# Mutating a minibinder against an ABC transporter subunit

The target is the ABC-2 type transport system ATP-binding protein from Dielma fastidiosa.

Target sequence: MLELNNISFTYTDEPFIENLSLMLDTNAPCILLSGKNGSGKTTLLNLMCELLPAYDGSIERHGMSIGYLPYQDCLIKDVSVLDNFRFYNRIFNDQDLELNDSFYNQLLQIFSIDYQHKKVKQCSSGEQKKCAIVCLLLSKADLLIFDEPFNALDFQSVLGFLRLIKEMKQEHLFLITTHTMDVIGKIADRLLIMEHGSLKADILGRKEIEAYLNDQYYAEIKTI

Starting binder: MFEALKELLEEFSDEFGDDDTDSLRNIFEEAMGHFSVKKENNFEDVLERFSDGIDYLKKLMKR

All structures and mutation effects here come from computational prediction, and none is measured.

## Step 1: S23I/H34I

Q: In the binder's second helix, Ser23 hydrogen-bonds to the backbone of target Leu75, while His34 touches target Ser65, Ile66, Phe92 and Ala141 and makes backbone hydrogen bonds to Arg61 and Ile66. Say we introduce S23I/H34I. Gain, loss, or no real change in binding?

A: A large predicted loss, so the starting design remains the template for further mutations. The variant cannot be placed reliably. Branched, nonpolar isoleucine may suit either site poorly.

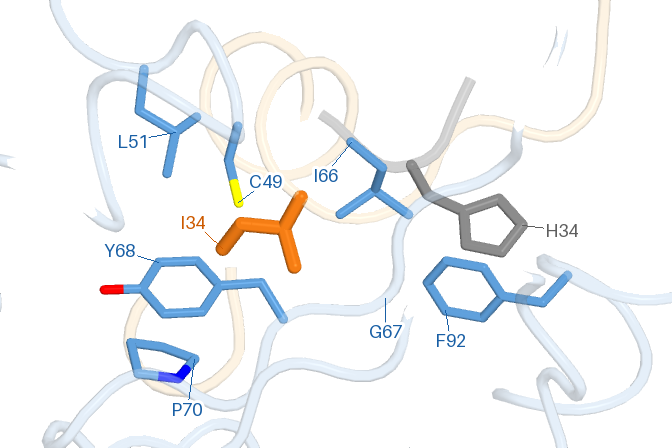
H34I overlaid on the template's pose near target Ile66, Tyr68 and Phe92, with the old side chain gray, the new one orange and target residues blue. Only one of the repeated predictions is pictured each time, with dashes for its possible hydrogen bonds; the description keeps to bonds found in a majority of the models.

## Step 2: N26H/L60H

Q: Binder Asn26, in helix 2, grazes target Gln72, Asp73 and Cys74; binder Leu60, in helix 3, rests against target Asp83. Could N26H/L60H cost the binder some of its grip?

A: No, the predicted grip stays about as before, and the template is unchanged. Binder His26 settles against target Cys74, while binder His60 nearly leaves target Asp83. The changes may cancel, or both may matter little.

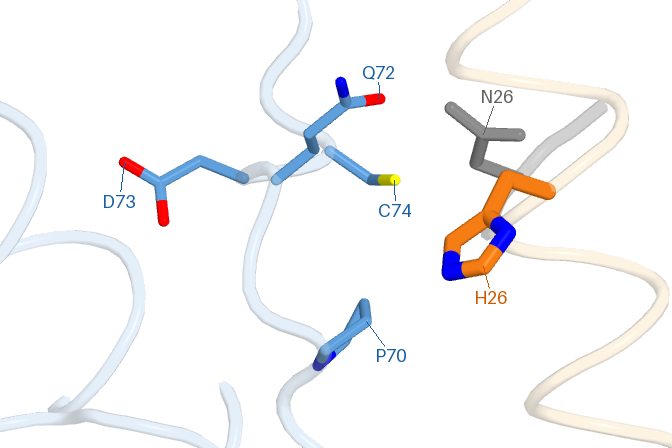
N26H beside target Gln72, Asp73 and Cys74.

## Step 3: G53A

Q: Binder Gly53, in helix 3, lies just within reach of target Phe87 and Ile91. Does G53A favour binding or disfavour it?

A: It strongly disfavours predicted binding, leaving no dependable docking arrangement. Alanine usually suits helices, so the likely problem is a lack of room for its methyl group.

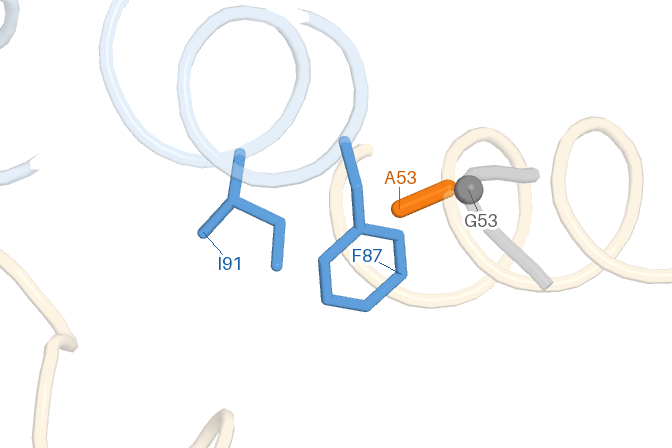
G53A beside target Phe87 and Ile91.

## Step 4: D20E

Q: Binder Asp20, in helix 2, hydrogen-bonds to the backbone of target Lys77 and touches Ile76 and the similarly charged Asp78. I only have budget for variants that improve binding. Does D20E qualify?

A: It doesn't; predicted binding falls sharply, and the binder's position becomes uncertain. The charge is conserved, so glutamate's extra length may be spoiling the hydrogen bond.

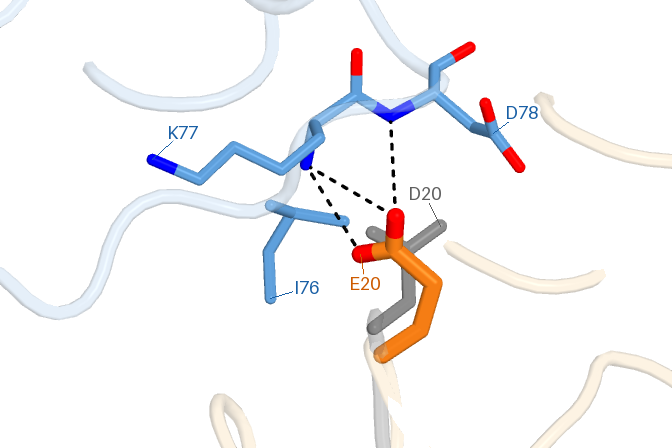
D20E beside target Ile76, Lys77 and Asp78.

## Step 5: G33A/Y56F

Q: The backbone of binder Gly33, in helix 2, hydrogen-bonds to target Arg61. Binder Tyr56, in helix 3, lies against target Arg86 and Arg90. Suppose we make G33A/Y56F. Gain, loss, or no real change?

A: A predicted gain, and this becomes the template. Ala33 keeps the backbone bond and reaches target Cys49; Phe56 keeps both arginine contacts and adds target Phe87. Binder Asn26 also gains a hydrogen bond to the backbone of target Asp73. Extra nonpolar contact probably helps, though neither mutation can be credited alone.

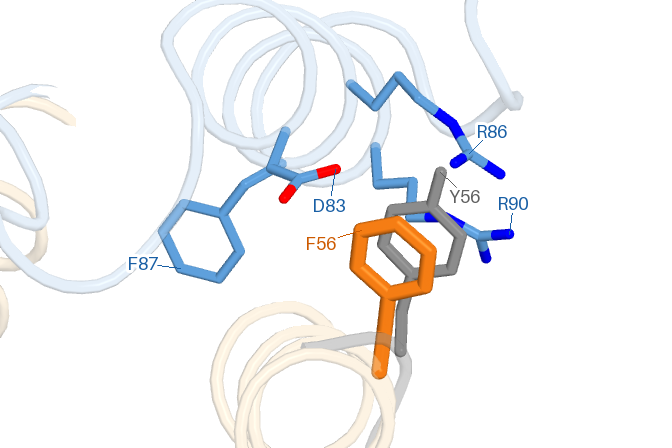
Y56F among target Arg86, Phe87 and Arg90.

## Step 6: F50K/F56M

Q: In helix 3, binder Phe50 now only brushes target Phe87 and Ile91, while binder Phe56 meets target Arg86, Phe87 and Arg90. Could F50K/F56M weaken the binder's hold?

A: Yes, the modelled hold loosens greatly, and no credible complex emerges. Removing two aromatic rings and placing a charge beside a hydrophobic patch may disrupt the interface or the binder's own core.

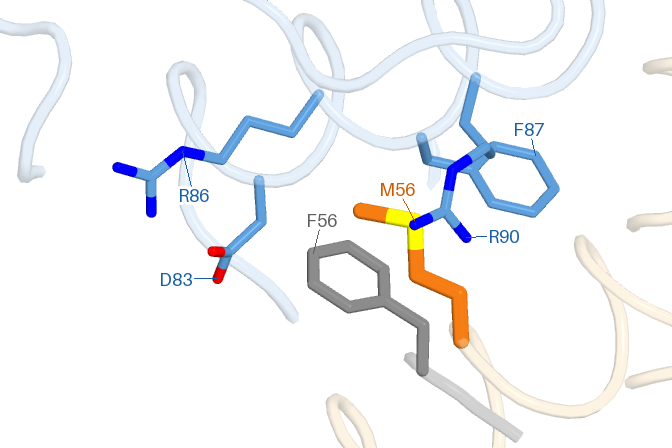
F56M among target Arg86, Phe87 and Arg90.

## Step 7: S36N

Q: Binder Ser36, in the loop after helix 2, touches target Arg61. Does S36N help binding or hinder it?

A: It helps, by prediction, and joins the template. Asn36 keeps the contact and adds a hydrogen bond to target Arg61, plausibly because its amide reaches further. That seems to outweigh losses elsewhere: binder Leu24 and Phe56 part from target Ile76 and Phe87, respectively, and binder Arg63 loses a salt bridge to target Asp83.

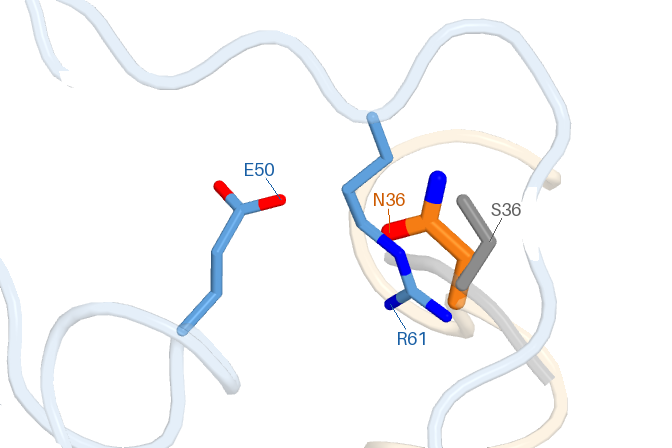
S36N beside target Glu50 and Arg61.

## Step 8: L24F/F50W

Q: Binder Leu24, in helix 2, sits against target Phe87, and binder Phe50 against target Phe87 and Ile91. I can only afford improvements. Does L24F/F50W qualify?

A: It doesn't; computed binding drops steeply, with no trustworthy placement. Both mutations stay hydrophobic but add bulk, which may overcrowd the space around target Phe87.

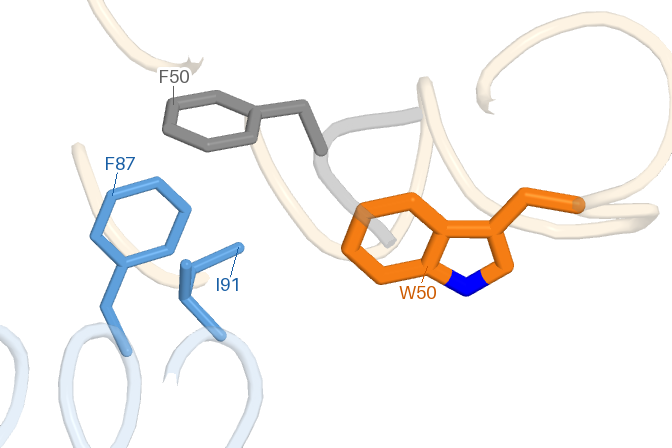
F50W overlaid on the template's pose near target Phe87 and Ile91.

## Step 9: A33K/H34M

Q: Binder Ala33 touches target Cys49, and binder His34 nestles among target Ser65, Ile66, Phe92 and Ala141. Both hydrogen-bond to the target through their backbones. Say we engineer in A33K/H34M. Gain, loss, or little change?

A: A large predicted loss, with the docking unresolved. Both variants that replace His34 fare badly, suggesting its ring matters, although each carries a second mutation that could be responsible.

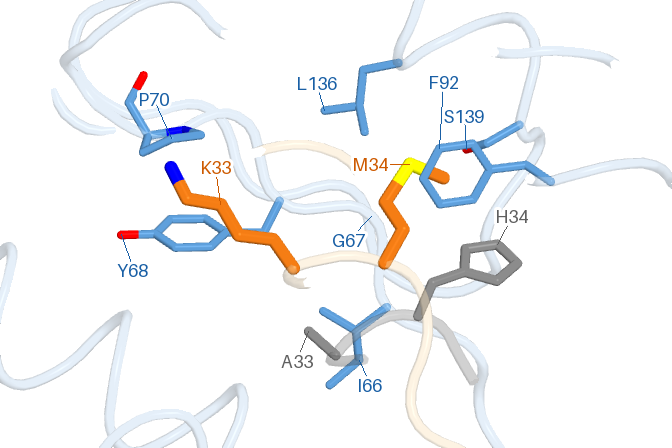
A33K/H34M overlaid on the template's pose near target Ile66, Tyr68 and Phe92.

## Step 10: L24S/F56Q

Q: Binder Leu24 contacts target Phe87, and binder Phe56 lies along target Arg86 and Arg90. Could L24S/F56Q cost some grip?

A: Yes, the predicted grip is far weaker, and new contacts cannot be assigned. Polar serine and glutamine probably cover the target's ring and arginine stems less well than the hydrophobic residues they replace.

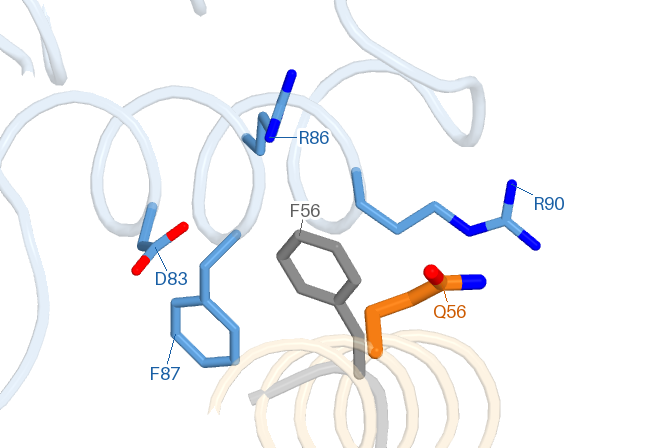
F56Q among target Arg86, Phe87 and Arg90.

## Step 11: G53I

Q: Binder Gly53 now makes only glancing contact with target Phe87. Does G53I favour binding or disfavour it?

A: It heavily disfavours modelled binding, and the binder finds no convincing position. Alanine and isoleucine both fail here as single mutations, so glycine likely allows a close approach that a side chain obstructs.

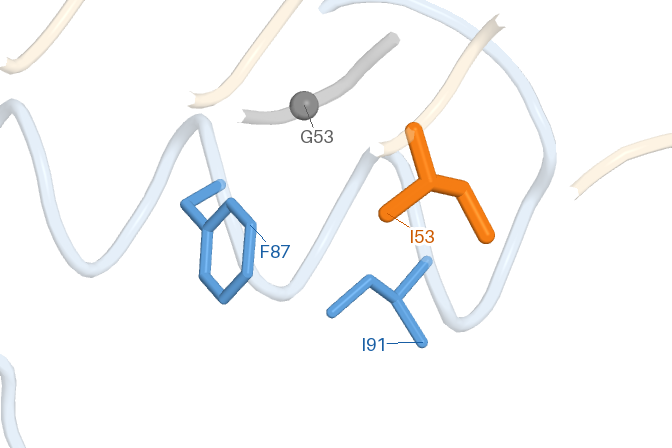
G53I beside target Phe87 and Ile91.

## Step 12: L24R/E29R

Q: In helix 2, binder Leu24 leans on target Phe87, and binder Glu29 skims target Leu51. My budget covers only improved binders. Does L24R/E29R make the cut?

A: It doesn't; expected binding goes far down, without a reliable bound structure. A long, charged side chain at hydrophobic position 24 is a plausible cause, but the charge reversal at 29 may contribute.

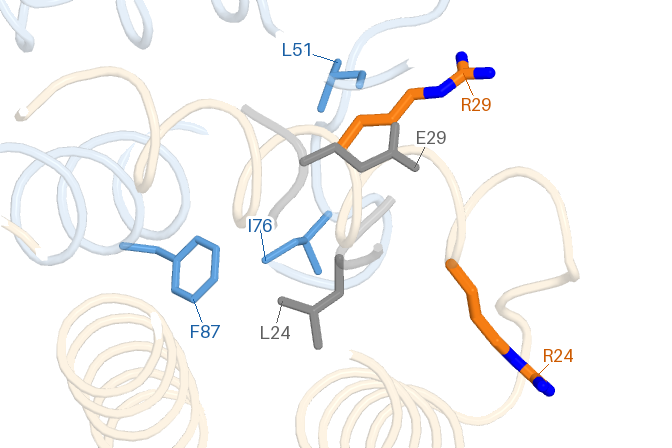
L24R/E29R with target Leu51, Ile76 and Phe87.

## Step 13: K38L

Q: Binder Lys38, in the loop after helix 2, only just reaches target Glu50. Say we build K38L. Gain, loss, or no real change?

A: A large computed loss, with no well-defined complex. So slight a contact does not explain the result, though attraction to target Glu50 or the loop's shape might be involved.

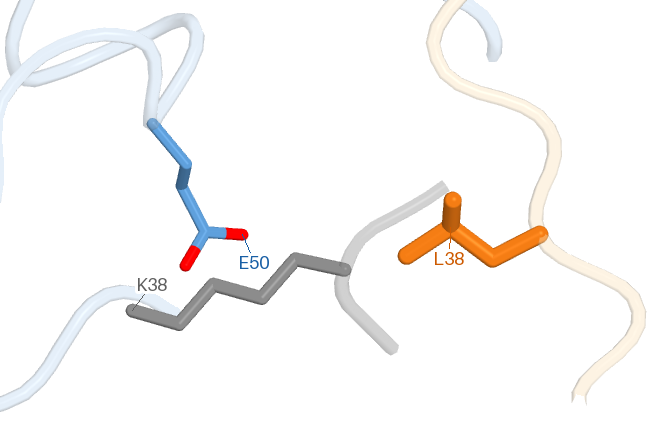
K38L overlaid on the template's pose near target Glu50.

## Step 14: R49N/L57E

Q: In helix 3, binder Arg49 touches target Ile91 and Asp94 and hydrogen-bonds to the Ile91 backbone; binder Leu57 meets target Phe87. Could R49N/L57E loosen the grip?

A: Yes, the predicted grip loosens severely, leaving the arrangement uncertain. Asparagine may be too short for arginine's hydrogen bond, and glutamate would bring charge to a hydrophobic surface. Either could account for the loss.

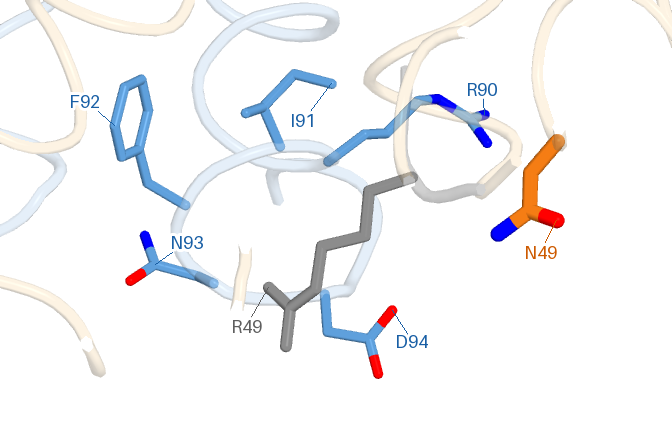
R49N overlaid on the template's pose near target Ile91 and Asp94.

## Step 15: E30D/N36D

Q: Binder Glu30, in helix 2, touches target Cys74 and hydrogen-bonds to target Tyr88. Binder Asn36 hydrogen-bonds to target Arg61. Does E30D/N36D work for binding or against it?

A: Strongly against it in the prediction, which offers no dependable contacts. Aspartate has less reach than glutamate and suits helices less well. At position 36 it might be repelled by target Glu50, despite the neighbouring arginine.

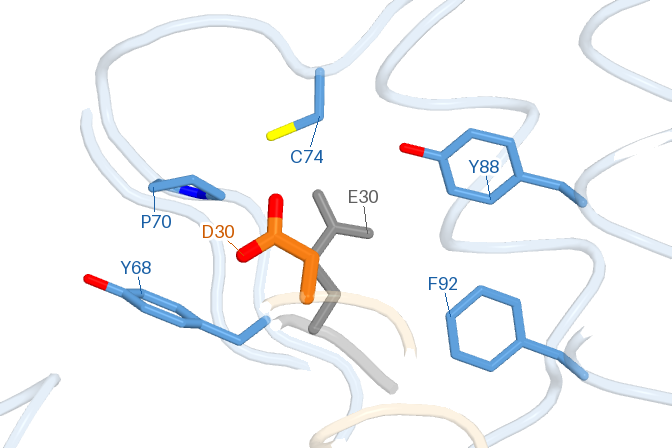
E30D overlaid on the template's pose near target Cys74, Tyr88 and Phe92.

## Step 16: S23N/E30L

Q: Binder Ser23 hydrogen-bonds to the backbone of target Leu75, and binder Glu30 engages target Cys74 and Tyr88. I can only fund variants that improve binding. Does S23N/E30L qualify?

A: It qualifies; predicted binding goes up, and this becomes the template. Asn23 keeps the hydrogen bond and fits against target Asp73 and Leu75, while Leu30 switches to target Tyr68 and Pro70. Binder Leu24 and Phe56 regain target Ile76 and Phe87, respectively, though binder Phe12 loses target Ile76. Leucine may suit its ring-lined surroundings better than a charge does, but the two contributions cannot be separated.

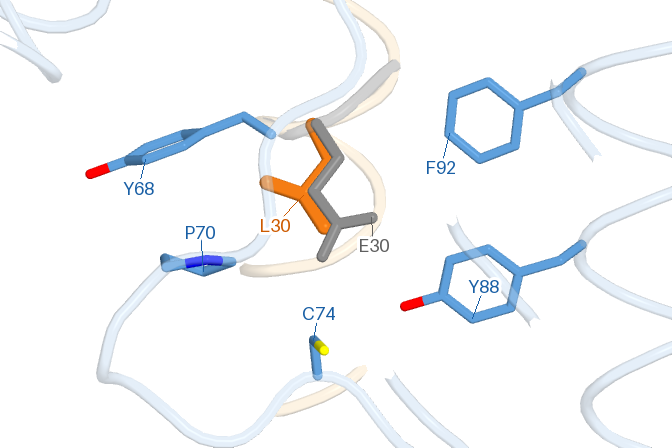
E30L among target Tyr68, Pro70, Cys74 and Tyr88.

## Step 17: D20W/L24S

Q: Binder Asp20 touches target Ile76 and Lys77 and hydrogen-bonds to the backbones of Lys77 and Asp78. Binder Leu24 spans target Ile76 and Phe87. Say we make D20W/L24S. Gain, loss, or no real change?

A: A large predicted loss, so the template stands. Trp20 retains only target Ile76, which Ser24 scarcely reaches. Elsewhere, binder Asn23 and Asn26 lose their links to target Asp73, and binder Phe56 trades target Phe87 for Asp96. Binder Asn26 and Leu57 pick up target Cys74 and Asp83, respectively, apparently too little to replace the lost hydrogen bonds and hydrophobic cover.

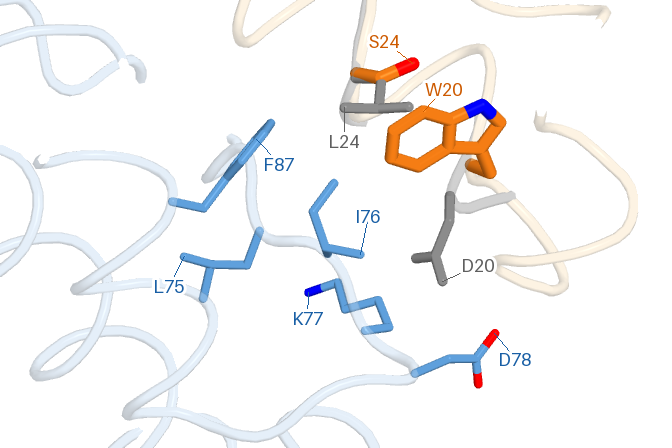
D20W/L24S with target Ile76, Lys77, Asp78 and Phe87.

## The resulting design: S23N/E30L/G33A/S36N/Y56F

The best design comes from step 16 and includes the mutations of steps 5 and 7. It is predicted to bind far better than the start, through a confidently modelled interface.

Final binder: MFEALKELLEEFSDEFGDDDTDNLRNIFELAMAHFNVKKENNFEDVLERFSDGIDFLKKLMKR

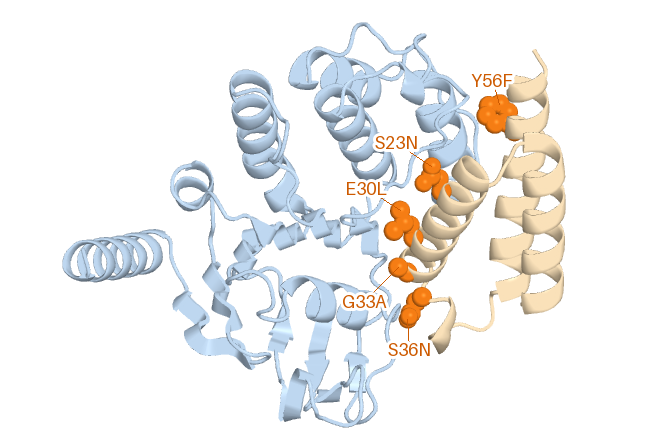
The whole final complex, with the target pale blue, the binder pale orange and side chains that differ from the start as orange spheres.

## What does this target want from a binder?

The predictions favour hydrophobic cover over target Ile76, Phe87, Ile91 and Phe92, supplied by binder Leu24, Ile27, Ala31, Phe35, Phe50, Phe56 and Leu57, with glycine at 53. Binder Leu30 and Ala33 extend that cover to target Tyr68, Pro70 and Cys49, though each arrives with another mutation. The roles of binder positions 27, 31 and 35 rest on contacts alone.

Around this patch, they favour polar side chains that reach the target's backbone: binder Asp20, Asn23 and Asn26 along the target loop from Asp73 to Asp78, and binder Arg49 at target Ile91. Near target Glu50, Arg61 and Ile66, the preferred binder residues are His34, Asn36 and Lys38.

The clearest things to avoid are a side chain at binder position 53, lengthening Asp20 and replacing Lys38 with leucine. Paired mutations also argue, less directly, against replacing His34, shortening Arg49, putting aspartate at 30 and 36, or bringing extra bulk, polarity or charge to the hydrophobic residues around target Phe87.